Biochemist: The target is a PDZ domain-containing protein from Rhabditomorpha, possibly just one domain of it: MERVTVRMARSDRRTPWGFGVTEAPDGAVLIVNVIGGSLADRAGLRNGDVVDKLEDLDNLDINAVDRLLVTAHEKIELIVTRFVLTGNGKKWQKLPRKP

The starting nanobody, numbered sequentially along its chain, is: DVQLVESGGGVVQPGGSLRLSCVASGYSILALFVGWYRQAPGKEREKVAHIITPDRINYADSAKGRFTISRDESKNTVYLQMNSLRPEDTAAYYCRAFNRLTLQYYWGQGTLVTVSS

The two are predicted to dock like this:
């Protein structure tokens, strides 16, 4: 697993970031529904990322994440934990991606 | 599909130790949020321990200081080391996986732990 810093900016607060969030076990917040070509996609956000920090705040539940995203203006920064395949071990081969 | 197989249960005396194993197939355990649950006779299933990320491990209050959850990527296995066992720890222990990409939950069939003199 690795930690990834994701930054995105928009010129108009009405422009959607292009991702959603959902709750996971123990109140963890997951990134879902990253729209291809969106600000989120181009900034490197990926489905299944675990939100560790948003706007330098940690220990966020889904309600806190939602509030921060609603109040965000022109830019946001996330730190997420992402699963990545490691070189010499087993490969991730059966993870379904959307067709 | 994710398949989970628990092992390592048995009968131990109070103060004893056991290590439970949960072997996953179908996905890497790094793509899964894995946890241990238990259910004593006549009680609801309850969380024991979860690994969300390497830095985010959560224990139930009843497990803190006695139980340790860990994983071995090379064996695609999650462990529960249980020390200082008490009769109140007697339960069926279940491994559960949550696939963070498909949002699906999977349960193992369980392994029985009995703590008695």
């Amino acid at each position: 697993m690795e930690r990834v810093t994701v930054r995105m900016a928009r010129s108009d607060r009405r422009t959607p970031w292009g991702f959603g969030v959902t709750e996971a076990p123990d109140g963890a917040v997951l990134i879902v529904n990253v729209i291809g070509g969106s600000l989120a996609d181009r900034a490197g956000l990926r489905n299944g990322d675990v939100v560790d920090k948003l706007e330098d705040l940690d220990n966020l539940d889904i309600n806190a994440v939602d509030r921060l995203l609603v109040t965000a203006h022109e830019k946001i920064e996330l730190i997420v934990t992402r699963f990545v395949l490691t070189g010499n071990g087993k490969k991730w081969q059966k993870l379904p991606r959307k067709p | 599909d994710v398949q989970l197989v628990e092992s390592g249960g048995g009968v131990v005396q109070p103060g004893g130790s056991l290590r439970l194993s949960c072997v996953a197939s179908g996905y890497s355990i790094l793509a899964l949020f894995v946890g241990w649950y238990r259910q004593a006779p006549g009680k609801e299933r309850e969380k024991v321990a979860h690994i969300i990320t390497p830095d985010r491990i959560n224990y139930a209050d009843s497990a803190k200081g006695r139980f340790t959850i860990s994983r071995d990527e090379s064996k695609n296995t999650v462990y529960l080391q249980m020390n200082s066992l008490r009769p109140e720890d007697t339960a069926a222990y279940y491994c559960r996986a949550f696939n963070r990409l498909t949002l699906q939950y999977y349960w193992g069939q369980g392994t029985l732990v009995t703590v008695s003199s």

Structural biologist: Every structure here, and every gain, loss or neutral effect, is computed rather than measured.

Biochemist: The binder's F98, in CDR3, rests against target A24, P25 and L30. Is binding gained or reduced with F98L?

Structural biologist: Sharply reduced, by prediction, and no reliable pose emerges. Leucine is probably too small to cover that nonpolar patch as the ring does.

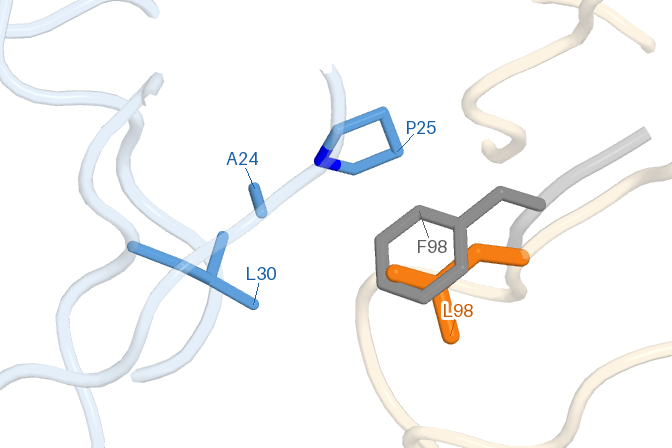
F98L beside target A24, P25 and L30, with the old side chain gray, the new one orange and target residues blue. Throughout, dashed lines are the polar contacts of just the one model drawn; the discussion ignores those that don't recur across predictions.

Biochemist: S28, in CDR1, contacts target W92. If we introduce S28N, should we expect improvement?

Structural biologist: No, expect no meaningful change. Asparagine only grazes target L85 and Q93, suggesting a peripheral position. Serine stays.

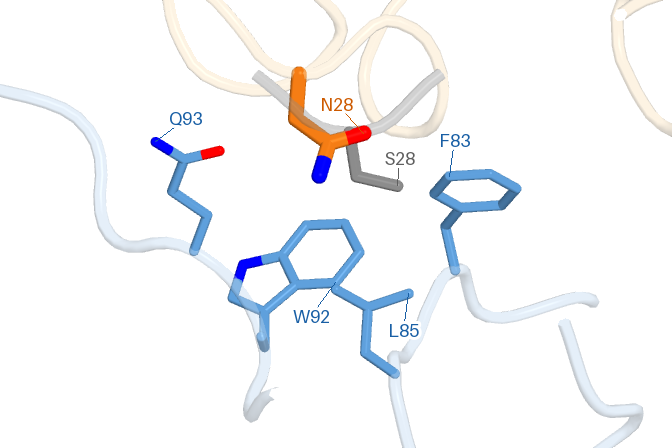
S28N near target L85, W92 and Q93.

Biochemist: F33, also in CDR1, meets target A24, P25, L30 and V50. Does F33I sacrifice binding strength?

Structural biologist: No, predicted strength improves, making this the running best. Isoleucine touches only P25, while binder N76 gains target W92 and binder Y27 loses target L95. The contacts don't explain the gain; perhaps the compact, branched shape seats better.

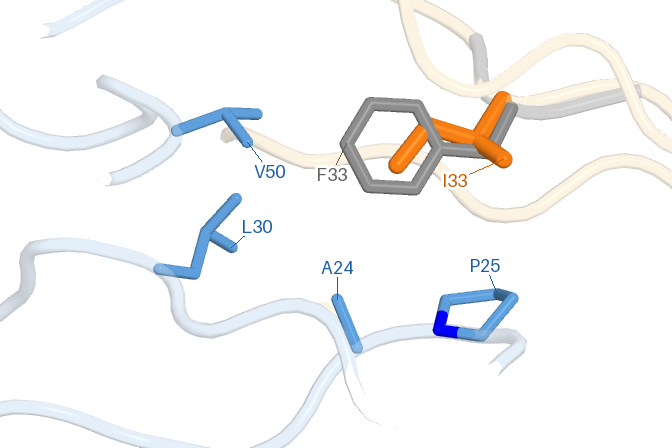
F33I with target A24, P25, L30 and V50.

Biochemist: T53, in CDR2, lies against target V50 and T81. Is binding gained or reduced with T53Y?

Structural biologist: Greatly reduced in the prediction, which cannot place the binder confidently. A bulky ring likely overfills the space threonine occupies.

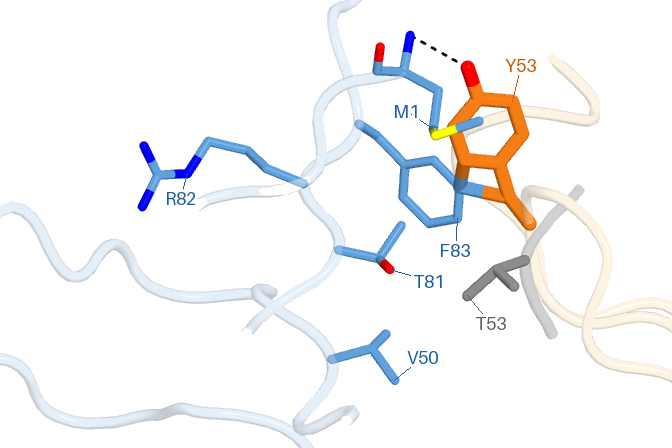
T53Y near target V50 and T81.

Biochemist: Its neighbor I52 contacts target P25 and D26. Should we expect I52T to help?

Structural biologist: No, expect a steep decline, with the pose left uncertain. Threonine keeps the branching but is smaller and polar, probably a poorer match for the proline ring.

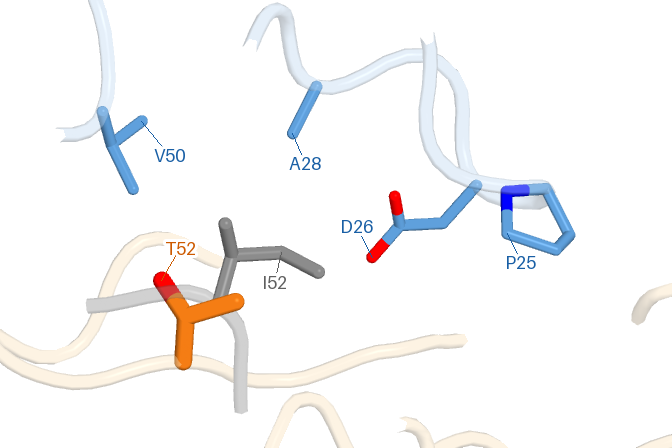
I52T beside target P25 and D26.

Biochemist: H50, in CDR2, touches and hydrogen-bonds to target D26. Does H50K sacrifice strength?

Structural biologist: Yes, heavily, according to the prediction, and no dependable pose remains. Lysine's charge complements aspartate, but its long chain may put the donor in the wrong place.

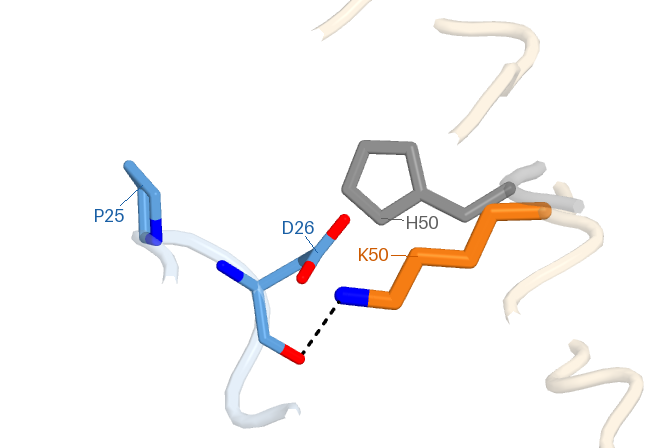
H50K beside target P25 and D26.

Biochemist: The running best's I33 sits on target P25. Is binding gained or reduced with I33L?

Structural biologist: Predicted binding falls steeply, without a credible pose. Leucine matches isoleucine's size yet fails where even phenylalanine is accommodated, so exact shape seems to matter.

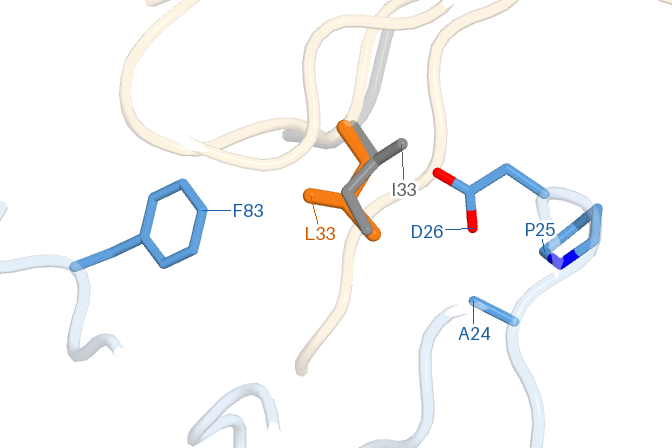
I33L near target A24, P25 and D26.

Biochemist: A31, in CDR1, touches target F83. Would we expect A31Y to improve the binder?

Structural biologist: No, expect a decline. Tyrosine keeps F83 and reaches target L85, but binder S28 loses target W92 and binder I52 loses target D26. The added bulk may nudge the binder out of position.

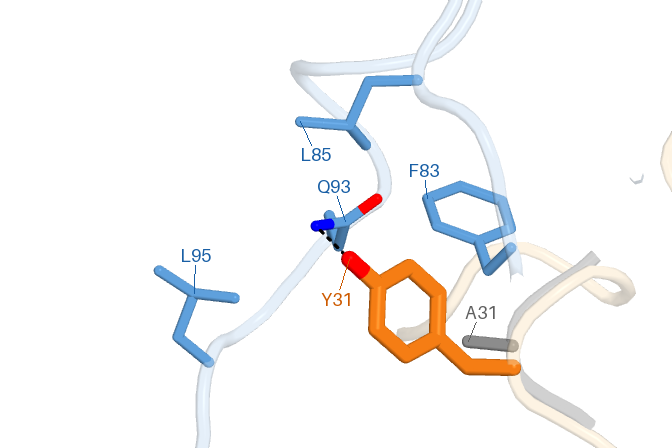
A31Y with target F83 and L85.

Biochemist: L101, in CDR3, just brushes target N47 and G48. Does L101F cost binding strength?

Structural biologist: No, predicted strength is preserved. The ring lies against target G48 and F83, while target D26 gains packing from binder K47 and loses it from I52. These shifts may cancel, and leucine stays.

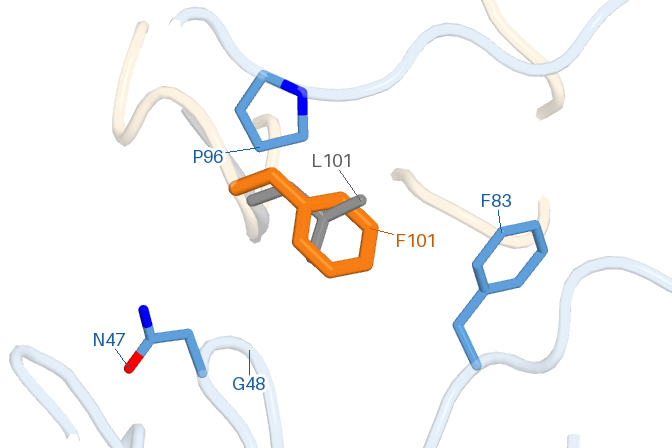
L101F near target N47, G48 and F83.

Biochemist: Y105, in CDR3, makes glancing contact with target P25. Is binding gained or reduced with Y105M?

Structural biologist: Much reduced in the prediction, with no trustworthy pose. So light a contact doesn't explain that; the ring might support the loop's shape.

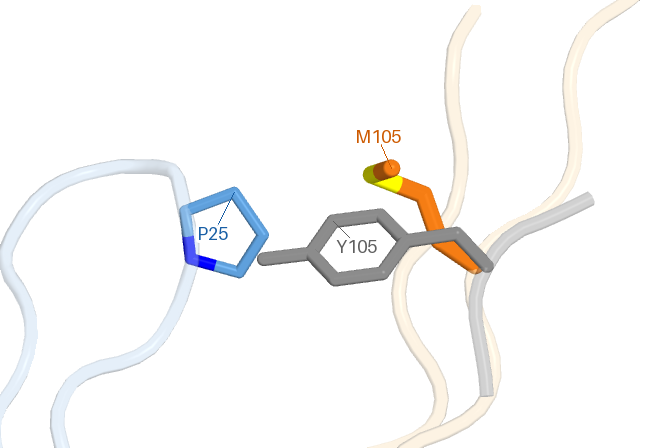
Y105M beside target P25.

Biochemist: Back to I52, against target P25 and D26. Should we expect improvement from I52F?

Structural biologist: No, expect a large drop and an unresolved pose. With smaller threonine also failing, this looks like a snug site that phenylalanine overcrowds.

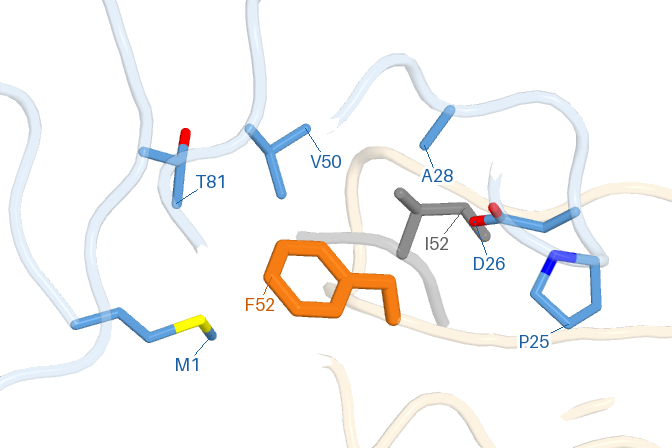
I52F near target P25, D26, A28 and V50.

Biochemist: R100, in CDR3, contacts target M1, L30 and F83. Does R100K sacrifice strength?

Structural biologist: No, predicted strength improves, and it joins I33 in the running best. Lysine keeps L30 and F83 but drops M1, and binder L101 now meets F83. A slimmer chain with the same charge may settle better against these hydrophobic residues.

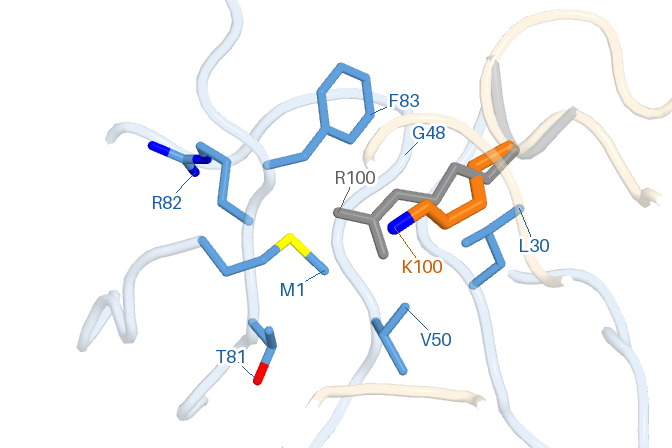
R100K with target M1, L30 and F83.

Biochemist: That K100 lies along target L30 and F83. Is binding gained or reduced with K100W?

Structural biologist: Severely reduced, by prediction, with no convincing pose. Despite its hydrophobic neighbors, the site seems to prefer a narrow, flexible chain to rigid rings, though the lost charge could also matter.

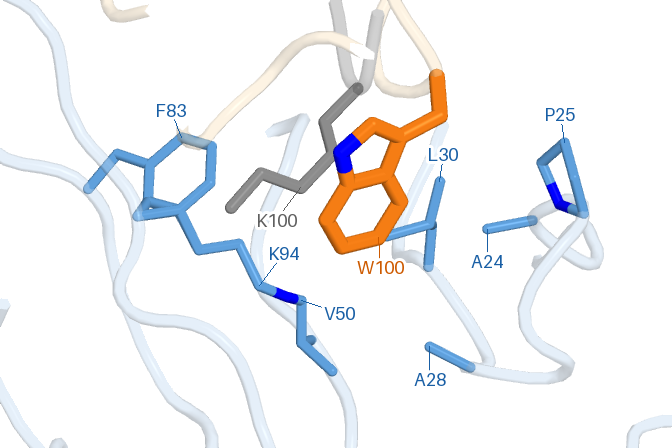
K100W near target L30, V50 and F83.

Biochemist: R56, in CDR2, touches target A28. If we introduce R56T, should we expect improvement?

Structural biologist: No, expect a major decline, with no confident placement. That contact alone hardly explains it. Threonine may lack the reach, or the positive charge that could help near target D26.

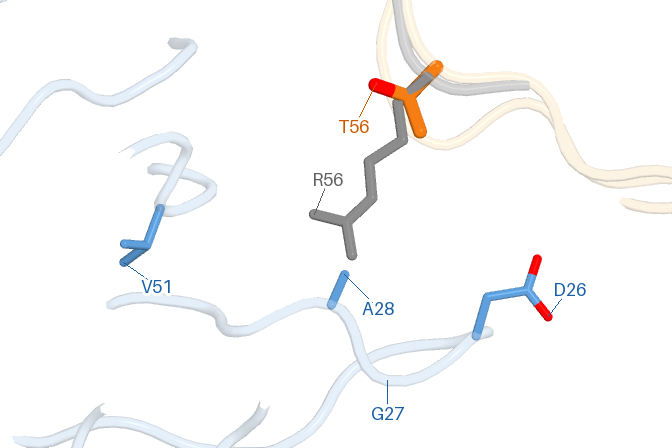
R56T laid onto the earlier design's pose, near target D26, G27 and A28.

Biochemist: H50 still hydrogen-bonds to target D26. Does H50N give up binding strength?

Structural biologist: No, predicted strength improves, so N50 joins I33 and K100 in the running best. Asparagine retains both the hydrogen bond and the packing with D26. Contacts alone don't explain the gain, but lysine's result suggests that a compact, well-placed donor matters more than charge.

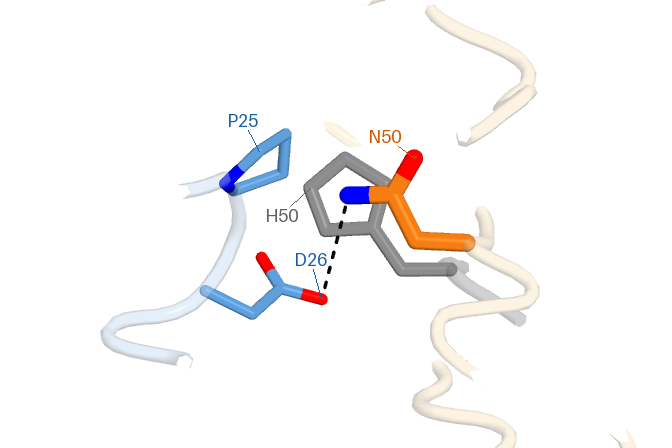
H50N beside target P25 and D26.

Biochemist: I52 continues to contact target P25 and D26. Is binding gained or reduced with I52L?

Structural biologist: Reduced, the prediction says, although leucine touches both residues too. Together with threonine and phenylalanine, this points to a need for isoleucine's size and branching.

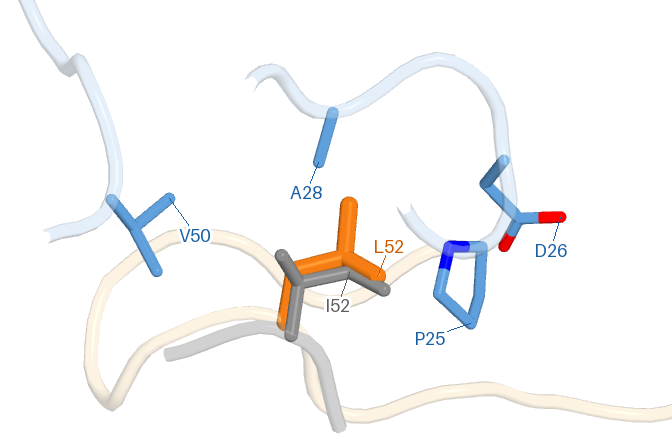
I52L beside target P25 and D26.

Biochemist: N58, in CDR2, also touches and hydrogen-bonds to target D26. Should we expect N58D to help?

Structural biologist: No, expect a drastic decline. The edit replaces a hydrogen-bond donor with a negative charge close to D26, and the two carboxylates probably repel.

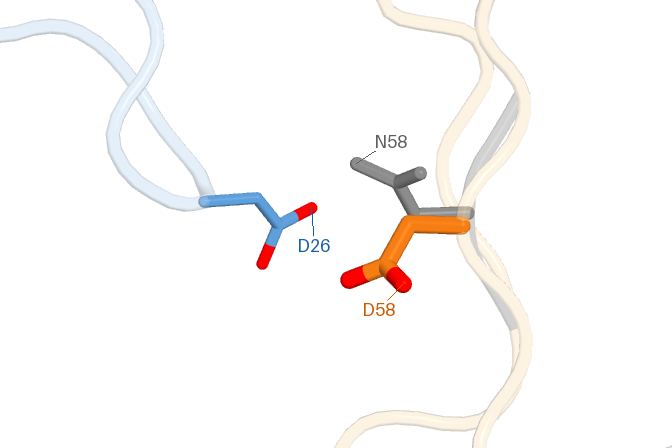
N58D beside target D26.

Biochemist: Which design is best overall?

Structural biologist: The one carrying F33I, R100K and H50N. It is predicted to bind far better than the start, with a confidently modelled interface.

Its sequence is: DVQLVESGGGVVQPGGSLRLSCVASGYSILALIVGWYRQAPGKEREKVANIITPDRINYADSAKGRFTISRDESKNTVYLQMNSLRPEDTAAYYCRAFNKLTLQYYWGQGTLVTVSS

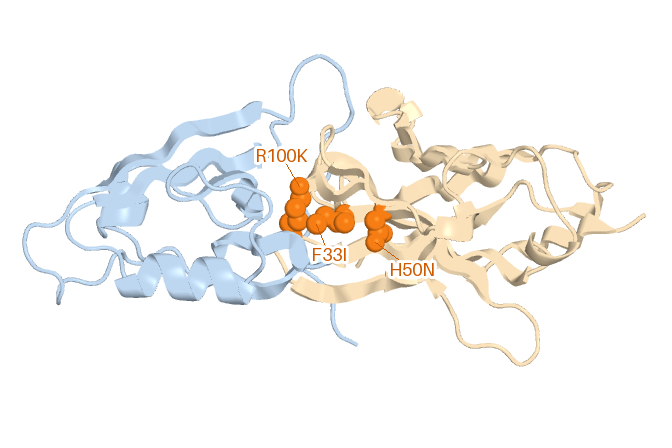
The final complex, with the target pale blue, the binder pale orange and side chains that differ from the start as orange spheres.

Biochemist: What does this target want from a binder?

Structural biologist: The predictions favor polar partners around target D26: compact hydrogen-bond donors at binder positions 50 and 58, alongside a salt bridge from framework K47. Around target P25 they favor closely fitted hydrophobic side chains, with isoleucine at 33 and 52 and aromatic rings at 98 and 105. Target L30 and F83 suit a slender lysine at 100. Small residues are preferred at 31, against target F83, and at 53, against target V50 and T81, while arginine is worth keeping at 56.

Binder positions 28 and 101 tolerate the edits tried, without predicted benefit. The predictions argue against negative charge beside target D26, lysine at 50, large rings at 31, 52, 53 or 100, and treating leucine as interchangeable with isoleucine.